Nanobody variants against YdgT

The target is the transcription modulator YdgT from Pantoea.

Target sequence: MTAHDYLLKFRKVNNSDSLEKLFDHLNYSLTNDIEIINMYRAADHRRAELVSGGRLYDLGCVPKTVWRYVV

Starting nanobody, numbered sequentially along the chain: QVQLVESGGGVVQPGRSLRLSCAASGFTGSVYFMGWYRQAPGKQRELVASIYSPRDTINYADSVKGRFTISRDNSKNTMYLQMNSLKPEDTAVYYCATIERAYYSDEFKFHWGQGTQVTVSS

All structures and outcomes here are computational predictions, not measurements.

Adding K109T+F110M to the binder should make binding tighter. Neither original CDR3 residue keeps steady contact with the target. T109 now grazes target I37, M110 grazes target D33 and I37, and binder framework R45 gains a salt bridge with target D33. The benefit may be partly indirect, and it cannot be assigned to either substitution. Both carry forward in the best design so far.

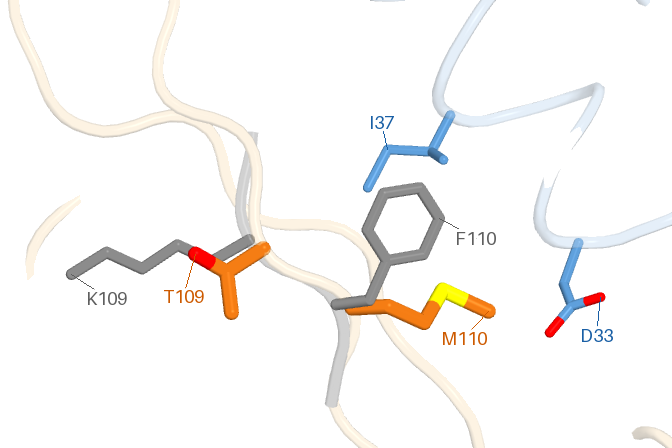
K109T+F110M near target D33 and I37, with the old binder laid onto the new pose, old side chains in gray, new ones in orange and target residues in blue. In every panel, a dashed line is a polar contact in that particular model; some don't hold up in repeat predictions, and the text doesn't count them.

F33L+I99D: a far worse binder, by prediction. In the best design so far, F33 in CDR1 rests against target I36 and Y40, while I99 in CDR3 meets target I36, I37 and Y40. The variant cannot be placed reliably, so its contacts are unknown. Putting a charged aspartate against this hydrophobic patch is a plausible cost, as is losing the aromatic ring.

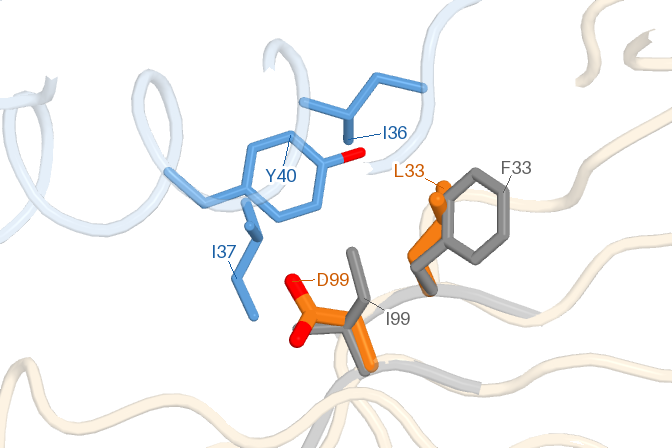
F33L+I99D laid onto the earlier design's pose, with target I36, I37 and Y40.

F33I+I99P on the target: probable impairment, and a large one. Binder I33 keeps target Y40 but trades I36 for F23, and binder P99 touches only Y40. Binder framework Y37 also loses its hydrogen bond to the target T31 backbone. Nonpolar character alone seems insufficient here; shape probably matters, and proline may also strain the base of CDR3.

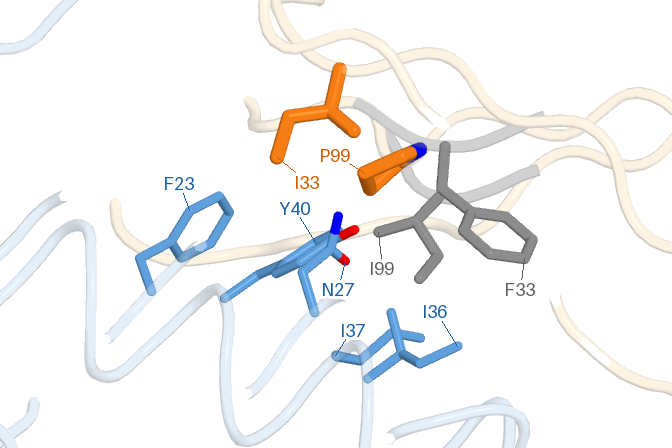
F33I+I99P with target F23, N27, I36, I37 and Y40.

Bottom line on D106N+T109E: much poorer predicted binding. In CDR3, D106 lies against target W67, whereas N106 meets target L59 and hydrogen bonds through its backbone to R41. Binder E109 gives up the light touch on target I37. The pose shifts, separating binder F33 from target I36 and breaking the hydrogen bond from binder Y32 to target D44, so the damage may extend well beyond the substituted sites.

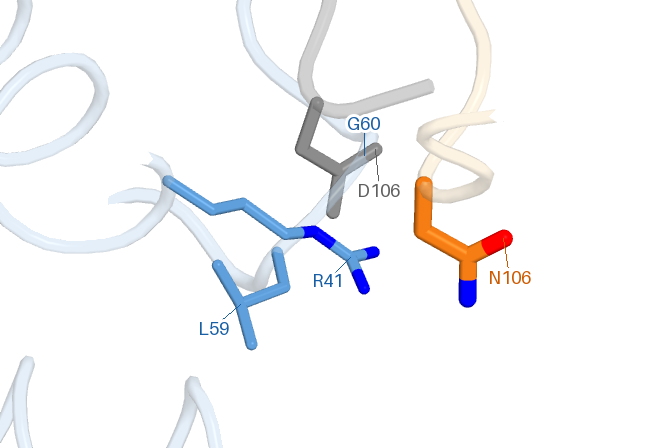
D106N with target R41, L59 and G60, the old binder laid onto the new pose.

Adding F33E+T57S should weaken binding. Binder E33 still meets target Y40, but both it and binder I99 are out of contact with target I36. In CDR2, S57 brushes target Y28, where T57 has no lasting partner. A carboxylate is probably a poor replacement for a phenyl ring on this nonpolar surface, although the pair does not isolate that effect.

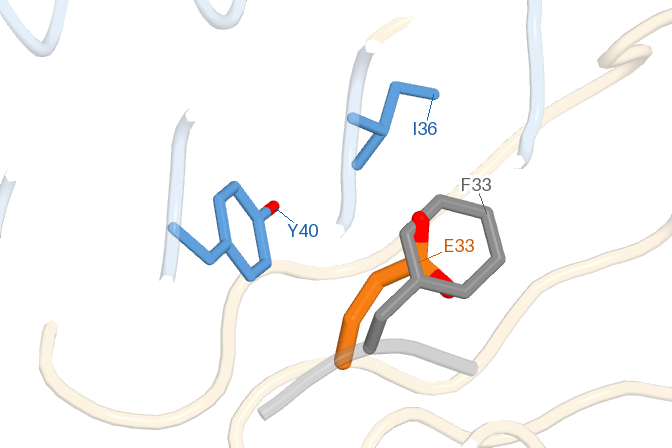
F33E with target I36 and Y40.

Y104D+M110I: a much worse binder in the prediction. In CDR3, the Y104 ring lies against target W67 and R68, while the shorter D104 only skims these and K64. Binder I110 sits more firmly on target D33 and I37 than M110 does, but binder F33 loses target I36, and framework Y37 and L47 lose their contacts with target T31. The cost could come from either substitution.

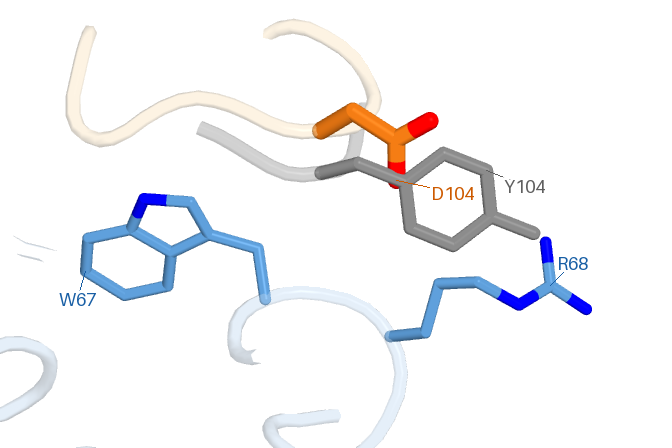
Y104D with target W67 and R68.

R55S+D106L on the target: probable severe impairment. R55 in CDR2 forms salt bridges with target E20 and D24, and the short, neutral serine holds no contact. Binder L106 spreads over target R41, D44 and H45 as well as W67, but nearby binder Y104 comes away from target W67 and R68. The added packing apparently cannot offset the lost charge pairing and a disturbed CDR3.

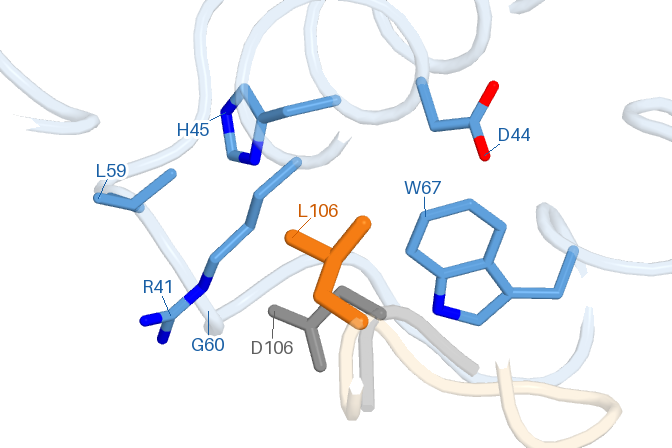
D106L with target R41, D44, H45, L59, G60 and W67.

Bottom line on F33L+I99V: binding is expected to be far poorer. Binder L33 meets target I37 and Y40 instead of I36 and Y40, and V99 no longer holds on to the patch that I99 covers. The pose shifts, and binder R45 loses its salt bridge with target D33. Both substitutions are conservative, which suggests that this pair of positions needs a close fit in size and shape.

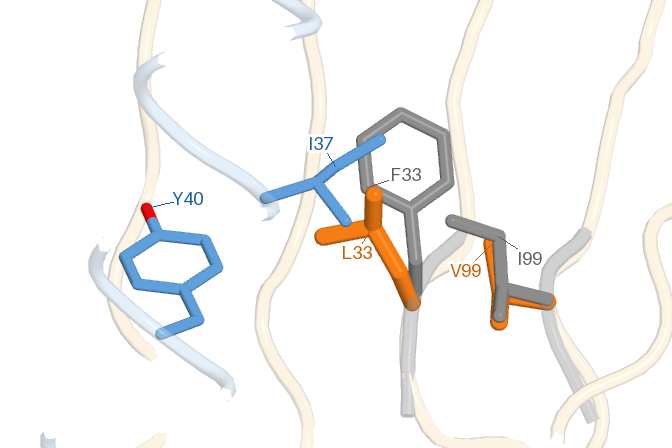
F33L+I99V with target I37 and Y40, the old binder laid onto the new pose.

Adding R55N+I99F should make binding much weaker. No trustworthy arrangement of the complex emerges, so only the old contacts offer clues. Neutral asparagine cannot reproduce the salt bridges from binder R55 to target E20 and D24. Phenylalanine may be too bulky for the space that binder I99 fills against target I36, I37 and Y40.

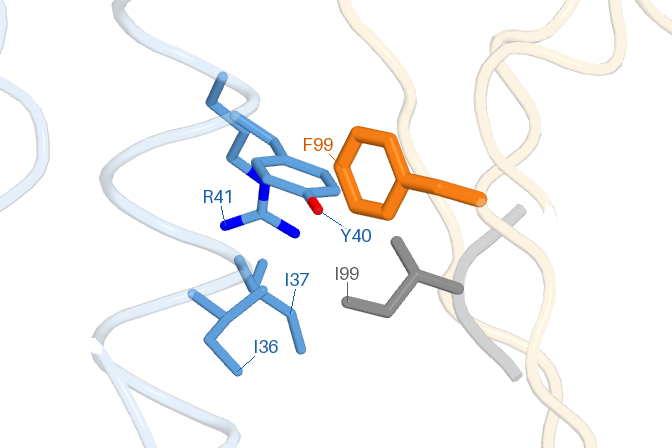
I99F with target I36, I37, Y40 and R41.

Y32R+Y104D: a better binder, as modelled. In CDR1, R32 keeps the tyrosine's packing against target Y40, replaces its hydrogen bond to D44 with a salt bridge, and hydrogen bonds to the V71 backbone, despite approaching the positive target R47. Binder D104 meets target K64 in place of W67 and R68. Elsewhere, binder Y52 and K65 gain hydrogen bonds to target R47 and Y28, respectively.

Y104D fares badly alongside M110I, so the accompanying substitution matters. Pairing arginine with the acidic target D44 is a plausible source of the gain, though Y32R is not tested alone. Both substitutions join the best design so far.

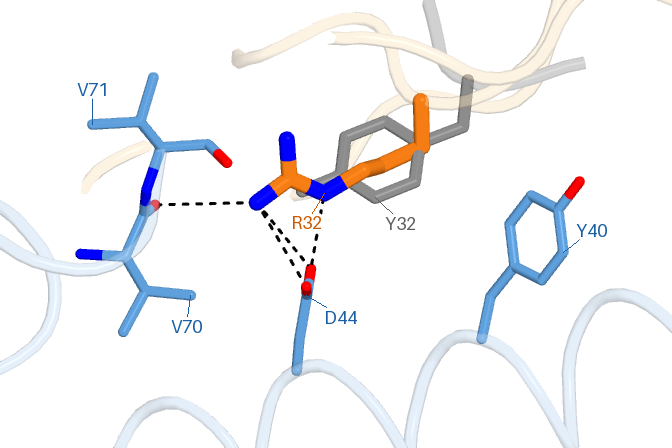
Y32R with target Y40, D44, V70 and V71.

F33D+R55V on the target: probable impairment. Binder D33 touches and hydrogen bonds to target Y40 but lacks the phenylalanine's reach to I36. Binder V55 has no stable partner, so the salt bridges with target E20 and D24 disappear. The new hydrogen bond seems a poor exchange for the nonpolar contact and charge pairing.

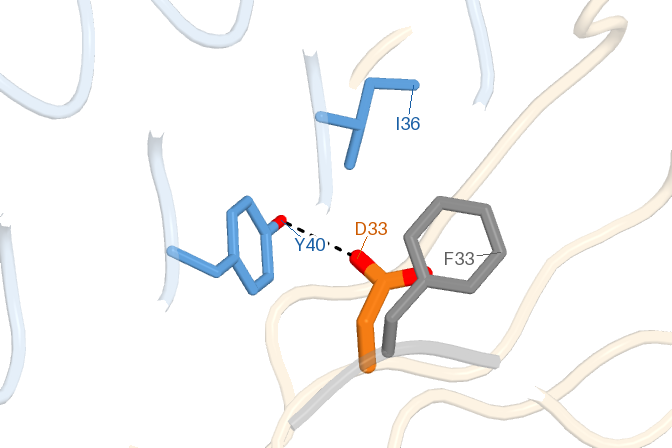
F33D with target I36 and Y40.

Bottom line on I99Y+F108L: far poorer computed binding. F108 in CDR3 spans target Y40, R41 and D44, whereas L108 reaches only R41. Binder Y99 adds target Y40 to the existing I37 contact, but binder R32 loses Y40 and binder F33 loses target I36. The larger residue at 99 may displace its neighbors, while the smaller one at 108 leaves part of the target helix uncovered.

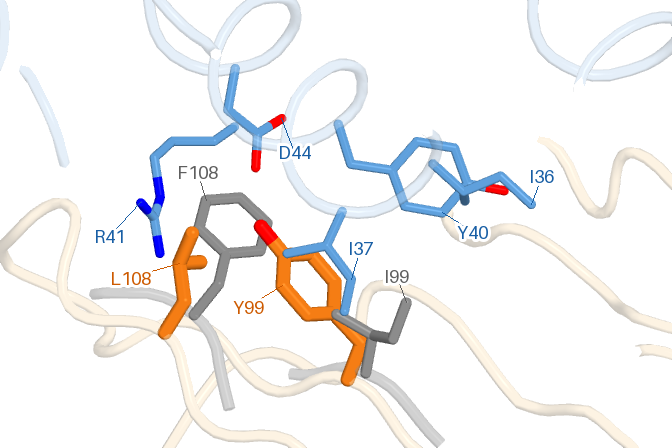
I99Y+F108L with target I36, I37, Y40, R41 and D44.

Adding R55P+D106L should weaken binding greatly. Binder P55 loses the arginine's salt bridges with target E20 and D24 and finds nothing in return. Binder L106 again lies across target R41, D44, H45 and W67, but lacks the hydrogen bonds that D106 now makes to target R41 and the G60 backbone. As with R55S+D106L, broader packing does not appear to replace specific polar contacts.

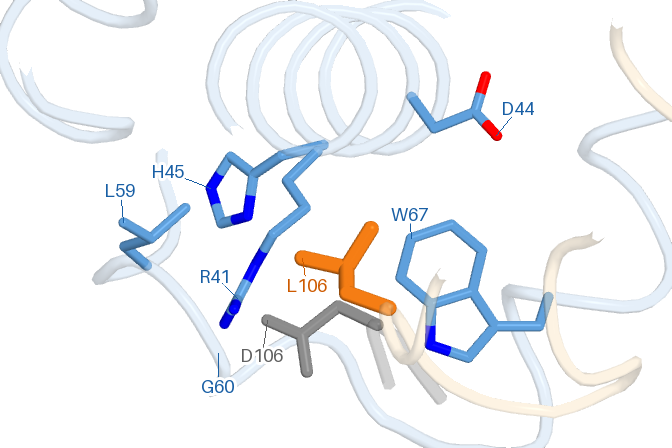
D106L among target R41, D44, H45, L59, G60 and W67.

S30H+S53V: a better binder, by prediction. In CDR1, H30 reaches V71 at the target's C-terminus, where S30 has no steady contact, and binder P54 lets go of that same residue. Position 53 in CDR2 makes no lasting target contact as either serine or valine. This exchange of contacts does not clearly explain the gain. Both substitutions carry forward in the best design so far.

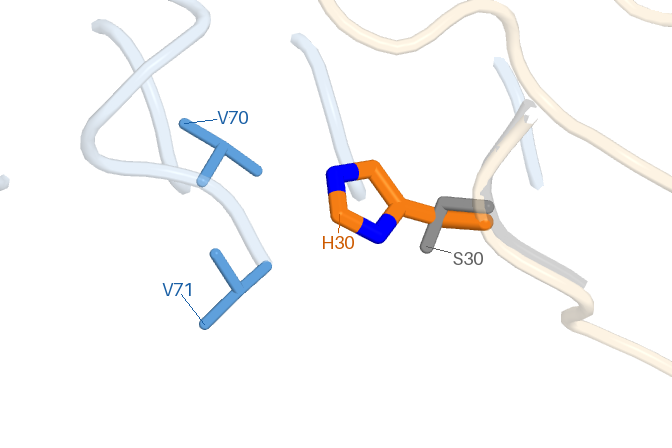
S30H with target V70 and V71.

Y52H+D104Y on the target: probable impairment. In CDR2, H52 retains the tyrosine's packing against target F23 and Y40 but not its hydrogen bond to R47. Binder Y104 still touches target K64, without the salt bridge that D104 forms in the best design so far. Each site keeps its packing and loses a polar interaction, so either could account for the decline.

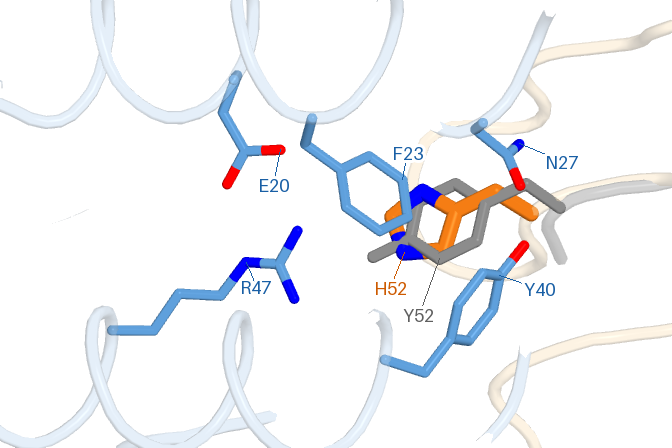
Y52H with target E20, F23, N27, Y40 and R47.

Bottom line on Y52G+N59W: poorer predicted binding. Without a side chain, binder G52 loses target F23 and R47 and only grazes Y40. Also in CDR2, W59 keeps the asparagine's contact with target Y28 and adds a hydrogen bond to its backbone, while binder Y37 moves from target T31 to D33. Removing the tyrosine at 52 probably costs more than the tryptophan can recover.

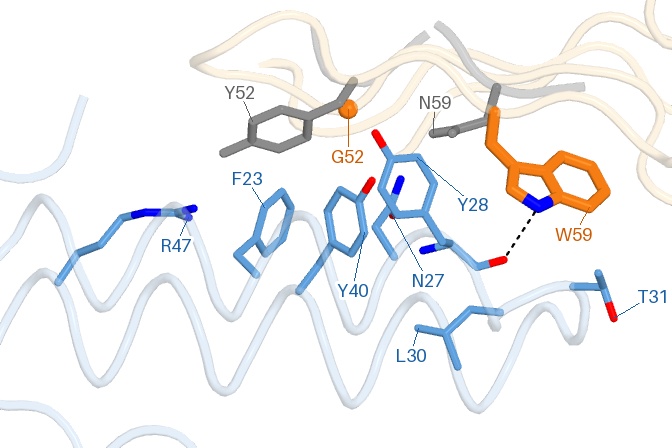
Y52G+N59W with target F23, N27, Y28, L30, T31, Y40 and R47.

The best design overall carries S30H+Y32R+S53V+Y104D+K109T+F110M. It is predicted to bind far better than the starting nanobody, and its interface is modelled with confidence.

Its sequence: QVQLVESGGGVVQPGRSLRLSCAASGFTGHVRFMGWYRQAPGKQRELVASIYVPRDTINYADSVKGRFTISRDNSKNTMYLQMNSLKPEDTAVYYCATIERAYDSDEFTMHWGQGTQVTVSS

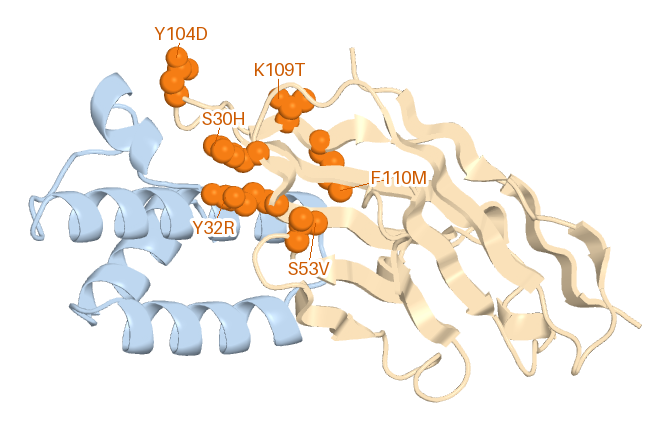
The whole final complex, with the target in pale blue, the binder in pale orange and side chains that differ from the start as orange spheres.

The predictions favor a closely fitted hydrophobic center on the target helix bearing I36, I37 and Y40. Binder F33 and I99 supply it, and every variant that replaces either fares worse. Aromatic residues flank this center: binder F108 covers target Y40, R41 and D44, while binder Y52 combines packing against target F23 and Y40 with a hydrogen bond to R47.

Around the center, the predictions favor complementary charges. Binder R32 and R101 pair with target D44, binder R55 with target E20 and D24, and framework R45 with target D33. Binder D104 pairs with target K64, though its value may depend on the surrounding design, and binder D106 supplies hydrogen bonds to target R41 and G60. At the edges, the favored design places H30 against target V71 and M110 against target D33 and I37.

Because the substitutions come in pairs, preferences at single positions remain inferences. Within that limit, the predictions argue against charge, proline or altered bulk at binder positions 33 and 99, against smaller side chains at 52 and 108, and against neutral replacements for R55 or D106, even when these add packing.